# Reshaping a Nanobody Against UPF0250 Protein NMB1218, Mutant by Mutant

The target is UPF0250 protein NMB1218, possibly a single domain of it.

Target sequence, numbered from its first residue: MTEQKNKTSLIEFPCTFPLKVMGAVHPEFEQAVLDTVRLHAPDTQAHHITTRPSSKGNYTGATVQVKVENQEQLDNIYRALTSHELVKVVL

Starting nanobody, numbered sequentially in the same way: QVQLVESGGGLVQPRGSLRLSCAASGFTSIFSLASWYRQAPGKEREMVSTIYILVNITNYSDSVKGRFTISRDNAKNTVYLHMNSLKPEDTAVYYCNAVNRFGNPWGQGTQVTVSS

Computed backbone of the complex, before any changes:
Amino acid sequence: MTEQKNKTSLIEFPCTFPLKVMGAVHPEFEQAVLDTVRLHAPDTQAHHITTRPSSKGNYTGATVQVKVENQEQLDNIYRALTSHELVKVVL
Amino acid sequence: QVQLVESGGGLVQPRGSLRLSCAASGFTSIFSLASWYRQAPGKEREMVSTIYILVNITNYSDSVKGRFTISRDNAKNTVYLHMNSLKPEDTAVYYCNAVNRFGNPWGQGTQVTVSS
């Protein structure tokens, strides 16, 4: 059996969690991330997001500092971001 | 069409152990997040455990913390729930849910029954 065991690495809530998102090079990418996060964390503001191009310029990365109260809220933000057409992956 | 298939459920005595598996049937990209939920008769479905697959970060509901362990095997695109020290109140249908850019499927569930 070669499955990897996880450490007891628990997120303590409430917290500010650094969501890392990769997606399209698109003028609406940052706004799409913000709007999507605000569906579940409406206190999130534009200044909580930093963006950067990927090393090869094919993608945009964003880090969102999101305040979350519980695991289900964070999971729902991940699910919503992952489902957005401009988002490639959420880390 | 990707479906998740849970397996490993069954009847077990109190303090026993089970390992549940959640495997993707068909071709799909790796999931970024997977969760185990459970639903006992007459109760709402509740979160049991979640794993952020790409960064290997896990968490658990208070009711299972210290007894259950979620893990992944990315080569098989499979998520596991190792359940130890089982109690009658763990009796439920266990569902897995996972998400990637192509979908957010649920499995059909696997029954876990802990005899009282």

All structures here, and all reported gains, losses and neutral effects on binding, are computational estimates, not measurements.

## 1. N97→Q and R101→L

Binding after N97→Q and R101→L was predicted to be far weaker than for the current lead, which was still the starting nanobody. Both positions sit in CDR3, the third binding loop. In the lead, N97 hydrogen-bonded to the target's R79, while R101 lay near the target's K88, two positive charges side by side. With Q97 and L101, no reliable placement of the binder could be modeled. Removing a charge near K88 might have been expected to help, so charge alone doesn't account for the result, and the two mutations can't be separated. The lead stayed unchanged.

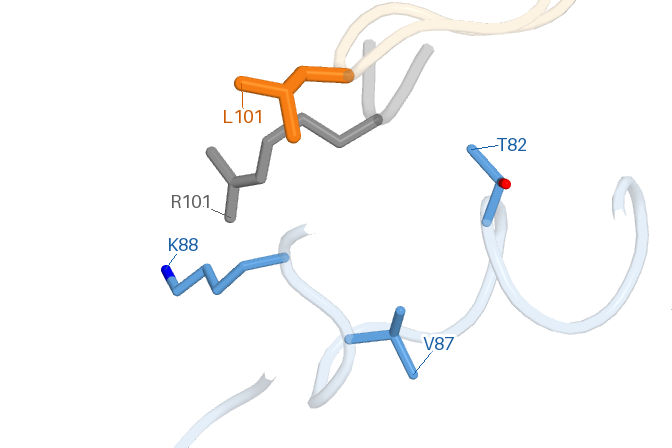
Close-up of R101→L, with the old side chain in gray, the new one in orange and the target's T82, V87 and K88 in blue. Each close-up shows one of several predicted models, with close polar atoms joined by dashes; the discussion ignores those that don't recur across predictions.

## 2. L33→M, N56→G and N100→S

What was modeled in this case was L33→M in CDR1, N56→G in CDR2 and N100→S in CDR3, and together they appeared to impair binding to the target. M33 kept L33's packing against the target's D75 and Y78 and added R79. G56 formed a backbone-to-backbone hydrogen bond with S9, and S100, like N100, only grazed T82. Elsewhere, I57 gained packing on F17, but S35 lost its hydrogen bond to R79, N59 lost one to the backbone of I11, and Y80 came away from E3. Those lost polar contacts may explain the predicted drop, though not which mutation caused it. None was kept.

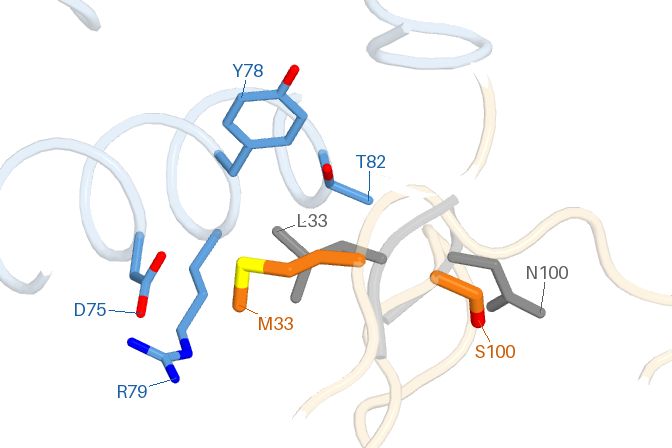
Close-up of L33→M and N100→S beside the target's D75, Y78, R79 and T82.

## 3. Y52→E and N100→F

It seemed from the prediction that Y52→E with N100→F, when placed in the current lead, was strongly unfavorable to binding. Y52, in CDR2, did two jobs: it hydrogen-bonded to the target's Q71 and D75, and it packed on L74 and Y78. N100, in CDR3, merely skirted T82. The mutant gave no trustworthy pose, so no replacement contacts can be described. One likely problem is that E52 would bring a negative charge toward D75, which is also negative, but F100 may have contributed. The lead stood.

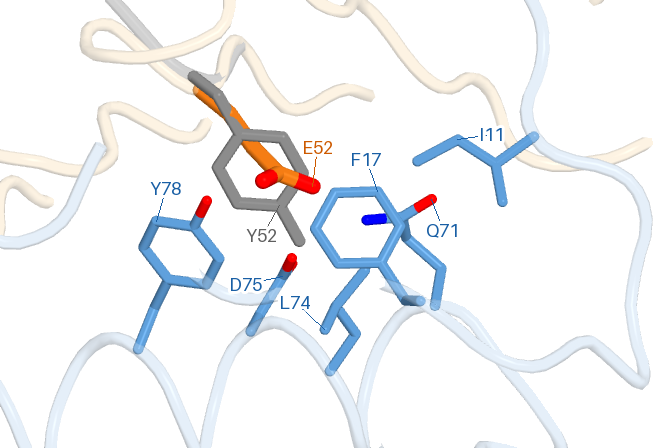
Close-up of Y52→E, laid onto the earlier design's pose, with the target's I11, F17, Q71, L74, D75 and Y78.

## 4. T50→I

Binding after T50→I was predicted to be far weaker. T50 lies in CDR2, where it packed on the target's Q71 and D75 and hydrogen-bonded to D75. With I50, the complex no longer settled into a dependable pose. Because this was a single mutation, the predicted loss belongs to it. Isoleucine's side chain is purely greasy and can't replace threonine's hydrogen bond, a plausible handicap beside two polar residues. T50 was retained.

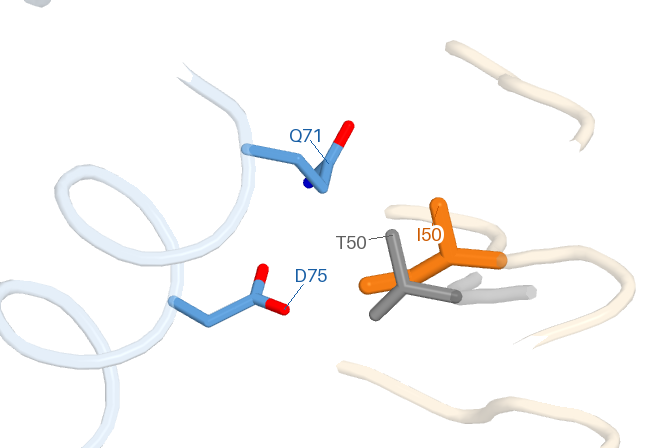
Close-up of T50→I facing the target's Q71 and D75.

## 5. T50→R

What was modeled in this case was T50→R, and it appeared to impair binding to the target severely. The position was the same, next to the target's Q71 and D75, but now it held a long, positively charged side chain. On charge alone, arginine near D75 might look attractive. Even so, no confident arrangement emerged. Arginine is much larger than threonine, so bulk is a reasonable suspect. T50 again remained in the lead.

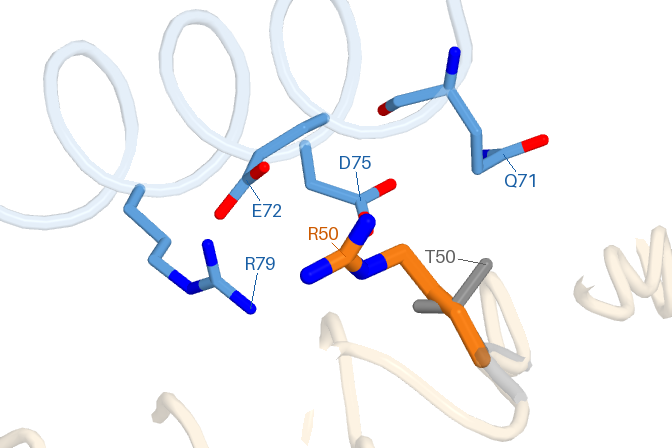
Close-up of T50→R, laid onto the earlier design's pose, with the target's Q71, E72, D75 and R79.

## 6. L33→I

It seemed from the prediction that L33→I, when placed in the current lead, was highly unfavorable to binding. L33, in CDR1, packed on the target's D75 and Y78. Isoleucine is just as greasy and about the same size, yet the mutant produced no reliable pose. Since the two side chains differ mainly in where they branch, shape may matter here more than greasiness, though the known contacts don't show why the predicted effect was so large. L33 stayed.

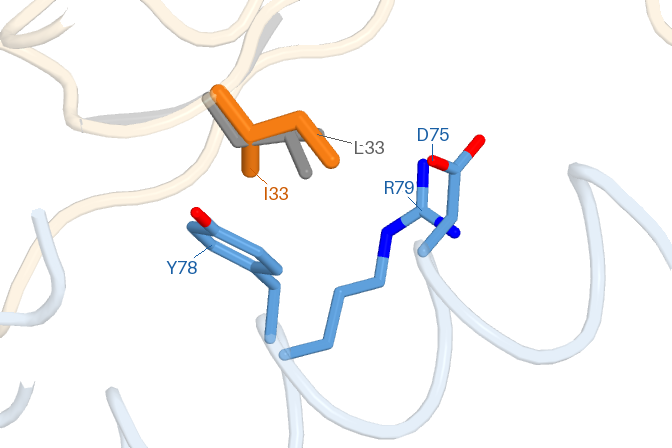
Close-up of L33→I near the target's D75, Y78 and R79.

## 7. I51→L

Binding after I51→L was predicted to be far weaker. I51 belongs to CDR2 but sat at the margin of the interface, only brushing the target's N6. L51 made no lasting contact with the target at all, while nearby I57 gained packing on F17. Losing a marginal touch and gaining a greasy one doesn't account for such a large predicted drop, so the contacts leave this result unexplained. I51 was kept.

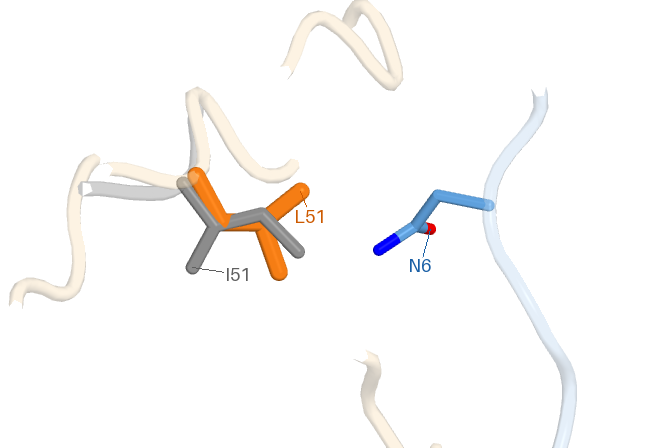
Close-up of I51→L near the target's N6.

## 8. Y52→V and I57→M

What was modeled in this case was Y52→V together with I57→M, both in CDR2, and the pair appeared to impair binding to the target greatly. Y52 had supplied hydrogen bonds to the target's Q71 and D75 and packing on L74 and Y78; I57 had packed on I11. No pose for the mutant could be trusted. Valine is smaller than tyrosine and can't form its side-chain hydrogen bonds, which may have hurt, but the effect of M57 was not isolated. Neither mutation entered the lead.

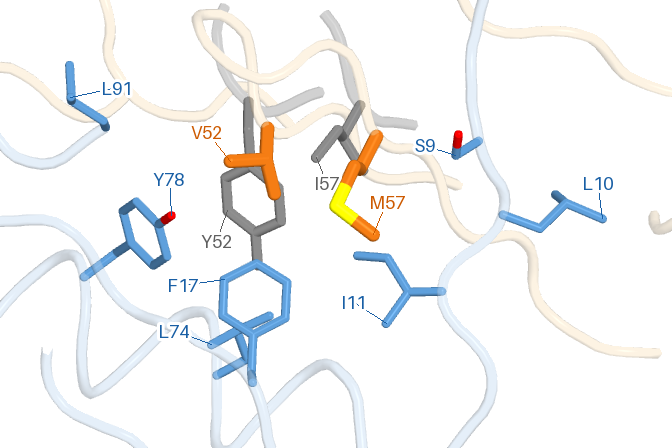
Close-up of Y52→V and I57→M with the target's S9, L10, I11, F17, L74, Y78 and L91.

## 9. Y52→M, V55→I and I57→V

It seemed from the prediction that Y52→M, V55→I and I57→V, when placed in the current lead, were unfavorable to binding. All three lie in CDR2. M52 still packed on the target's L74 and Y78 and added F17, but the hydrogen bonds to Q71 and D75 were gone. I55 packed on L91 just as V55 had, and V57 held I11 and reached S9. Y37 also gained a hydrogen bond to E72. The missing polar contacts at position 52 are a reasonable explanation, though the mutations were tested only together. The lead did not change.

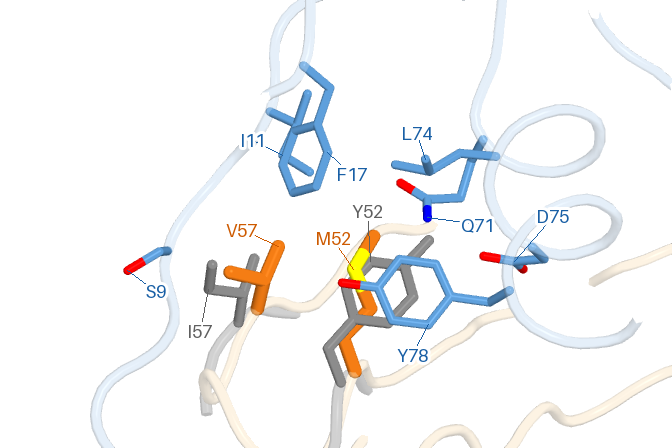
Close-up of Y52→M and I57→V with the target's S9, I11, F17, Q71, L74, D75 and Y78.

## 10. L33→M and T58→Y

Binding after L33→M and T58→Y was predicted to be stronger. M33, in CDR1, packed on the target's D75, Y78 and R79. In CDR2, Y58 packed on L10, where T58 had packed on N6. S32 gained a hydrogen bond to the backbone of V90, and both Y52 and I57 gained packing on F17. There were costs: R19 lost its salt bridge with E3, Y80 its packing there, and S35 its hydrogen bond to R79. Added greasy contact may have outweighed them, but the pair can't be split. Both mutations were carried forward.

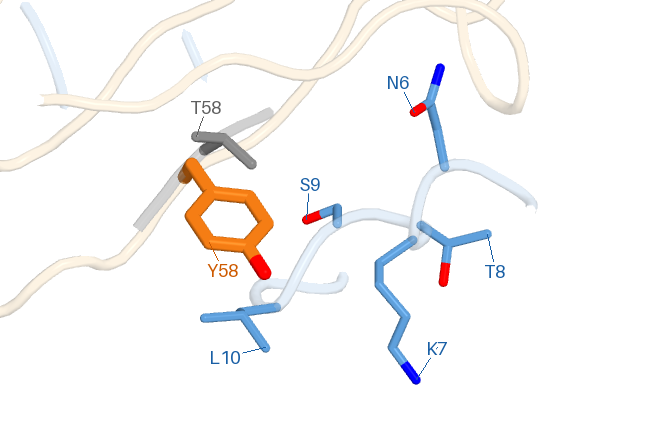
Close-up of T58→Y with the target's N6, K7, T8, S9 and L10.

## 11. Y58→A

What was modeled in this case was Y58→A, and it appeared to leave binding to the target essentially unaffected. Alanine gave up the tyrosine's packing on the target's L10, but the backbone at 58 now shared a hydrogen bond with the backbone of S9. S32 gained packing on T82, while Y52 lost its contact with F17. The gains and losses may roughly have balanced, which suggests that a large aromatic side chain wasn't essential here. With no predicted advantage, A58 was not adopted, and the lead kept Y58.

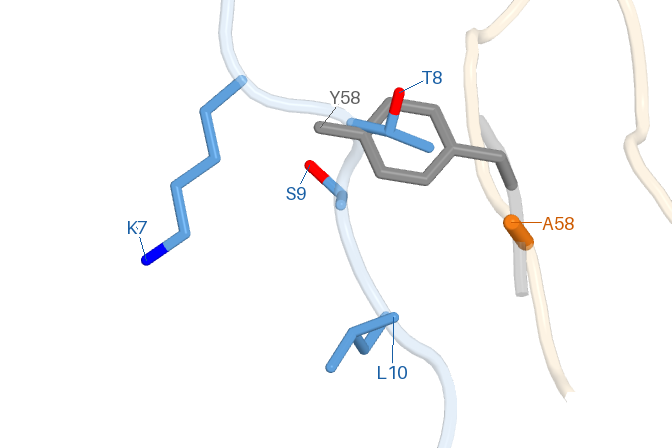
Close-up of Y58→A with the target's K7, T8, S9 and L10.

## 12. N100→T

It seemed from the prediction that N100→T, when placed in the current lead, was strongly unfavorable to binding. This CDR3 residue had only a glancing contact with the target's T82, and T100 had the same. Nothing in the listed contacts explains the large predicted loss. The useful lesson is a cautious one: a position can matter in the prediction even when it hardly meets the target. N100 stayed.

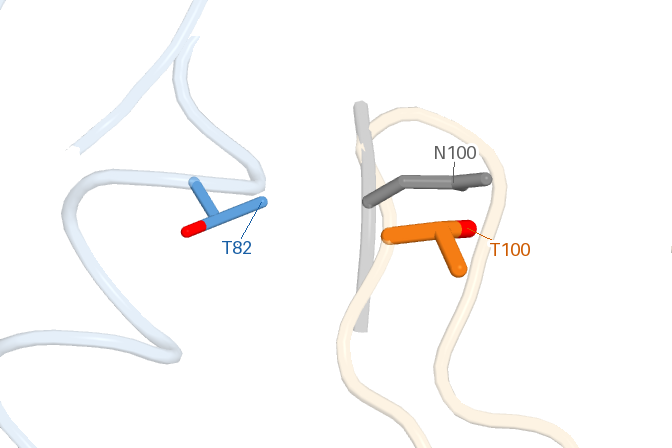
Close-up of N100→T near the target's T82.

## 13. Y52→F, N59→Q and R101→E

Binding after Y52→F, N59→Q and R101→E was predicted to be far weaker. In the lead, Y52 packed on the target's I11, F17, L74 and Y78 and hydrogen-bonded to Q71 and D75. N59, also in CDR2, packed on and hydrogen-bonded to S9 and Q71, while R101 in CDR3 lay against like-charged K88. The mutant had no dependable pose. Phenylalanine keeps the aromatic ring but lacks the hydroxyl needed for tyrosine's side-chain hydrogen bonds, a possible contributor. E101 might have been expected to suit K88, so charge matching evidently wasn't enough. All three mutations were dropped.

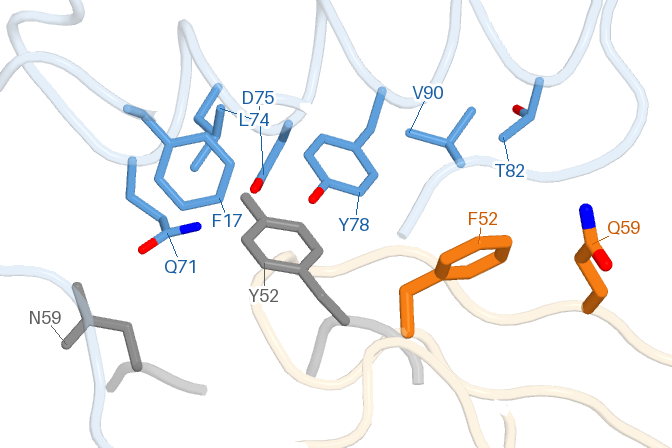
Close-up of Y52→F and N59→Q with the target's F17, Q71, L74, D75, Y78, T82 and V90.

## 14. N56→F

What was modeled in this case was N56→F, and it appeared to impair binding to the target. N56, in CDR2, had no lasting contact in the lead. F56 came only to the fringe of the target's T8 and S9. A large greasy ring beside two small polar residues probably gained little, which fits the predicted loss. N56 was retained.

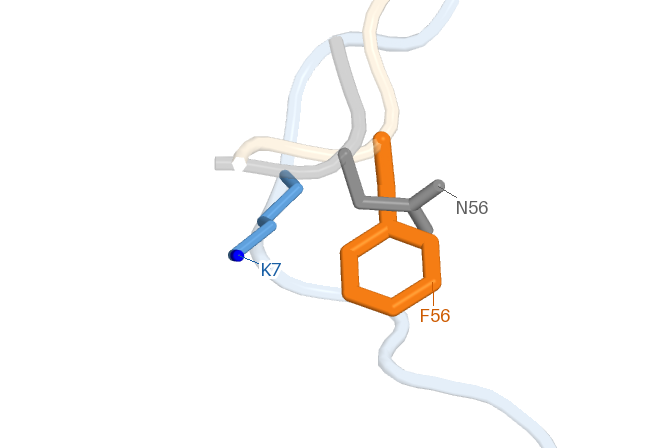
Close-up of N56→F near the target's K7.

## 15. V99→L

It seemed from the prediction that V99→L, when placed in the current lead, was favorable to binding. V99, in CDR3, packed on the target's R79 and T82; L99 kept both and added Y78. N104 also gained a hydrogen bond to R79, although Y52 lost its packing on F17. Leucine's larger greasy side chain probably helped by covering more of the target. As a single mutation, V99→L can take the credit for the predicted gain, and it joined M33 and Y58 in the lead.

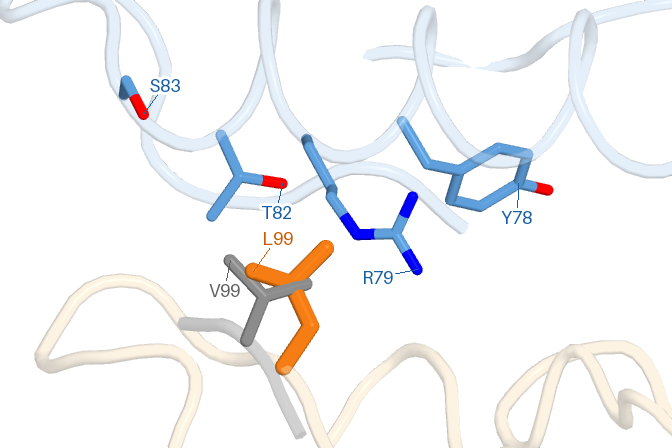
Close-up of V99→L with the target's Y78, R79, T82 and S83.

## 16. Y58→A, N59→H and R101→K

Binding after Y58→A, N59→H and R101→K was predicted to be stronger. A58 lost the tyrosine's packing on the target's S9 and L10 but kept the backbone-to-backbone hydrogen bonds with S9 and I11. N59 had packed on I11 and hydrogen-bonded to Q71; H59 instead hydrogen-bonded to the backbone of I11 and packed on F13 and Q71. K101 hydrogen-bonded to the backbone of T82, H84 and V87, where R101 had only sat near like-charged K88.

Nearby, N56 gained a hydrogen bond to T8 and packing on it, T50 exchanged its hydrogen bond to D75 for one to Q71, and Y37 lost its bond to R79. Lysine is still positive, so the new hydrogen bonds explain the gain better than any relief of charge, but credit must be shared. All three mutations were carried forward.

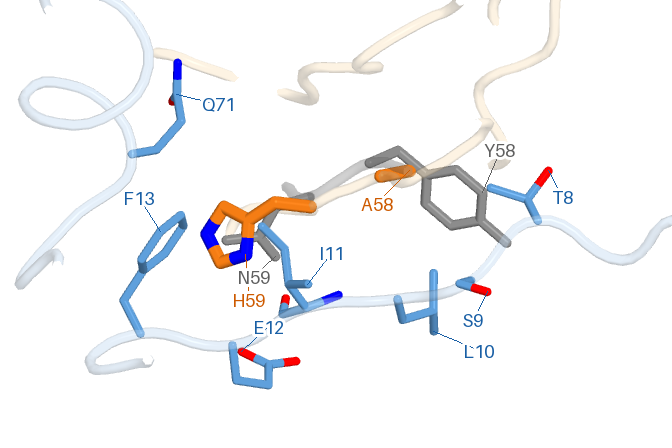
Close-up of Y58→A and N59→H with the target's T8, S9, L10, I11, E12, F13 and Q71.

## 17. M33→R, V55→I and K101→E

What was modeled in this case was M33→R, V55→I and K101→E, and together they appeared to impair binding to the target severely. M33 had packed on the target's D75, Y78 and R79, V55 on L91, and K101 had hydrogen-bonded to the backbone of T82, H84 and V87. No trustworthy pose remained. R33 would put a positive charge near R79, a possible source of repulsion, but the three mutations can't be untangled. None was accepted.

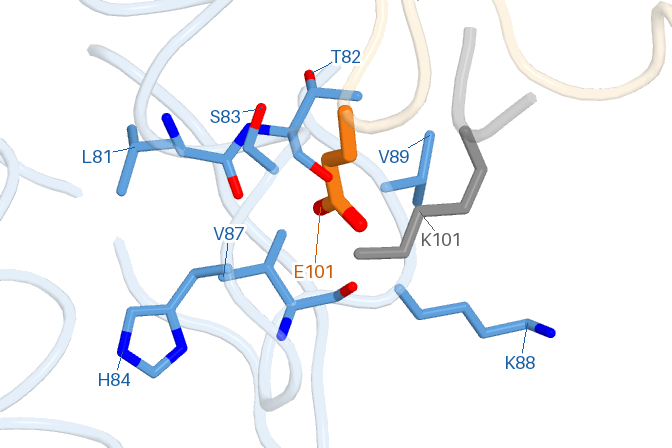
Close-up of K101→E, laid onto the earlier design's pose, with the target's L81, T82, S83, H84, V87, K88 and V89.

## The final design

The best design overall was therefore the mutant from section 16. It differs from the starting nanobody by L33→M, T58→A, N59→H, V99→L and R101→K, and its predicted binding is far stronger than the start's, with a confidently modeled interface.

Final sequence: QVQLVESGGGLVQPRGSLRLSCAASGFTSIFSMASWYRQAPGKEREMVSTIYILVNIAHYSDSVKGRFTISRDNAKNTVYLHMNSLKPEDTAVYYCNALNKFGNPWGQGTQVTVSS

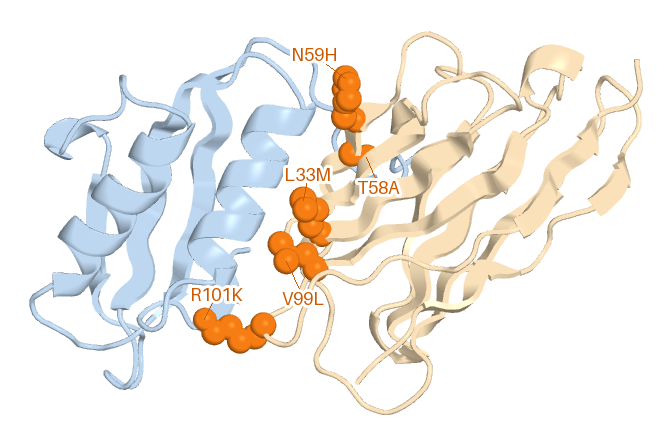
The whole final complex, with the target in pale blue, the binder in pale orange and the side chains that differ from the start as orange spheres.

## What this target wants from a binder

The predictions favor a binder that covers the target's greasy surface while meeting the polar groups around it. Position 33 favors a flexible, greasy side chain: methionine appears in the final design, and isoleucine alone was predicted to be far worse. Position 99 favors leucine over valine, the clearest single improvement, with packing on Y78, R79 and T82.

Position 52 favors tyrosine, which combines an aromatic ring for L74 and Y78 with a hydroxyl for hydrogen bonding. Every replacement tried there came with a predicted loss, though always alongside other mutations. Position 50 favors small, polar threonine near Q71 and D75; greasy isoleucine and bulky, charged arginine each failed alone in the predictions.

Position 101 favors lysine, which can hydrogen-bond to the backbone of T82, H84 and V87. Leucine and glutamate appeared there only in losing combinations, so the case against them is weaker. Histidine at 59 has similarly shared support. Position 58 is more forgiving: tyrosine and alanine were predicted to be about equal when compared directly, and backbone hydrogen bonds can serve there.

Some quieter positions also deserve care. The predictions favor keeping I51 and N100, even though their contacts don't explain why, and avoiding a large aromatic at 56, where asparagine can reach T8. Above all, they advise against judging a mutation by charge or greasiness alone: size, shape and hydrogen bonding seem to matter together.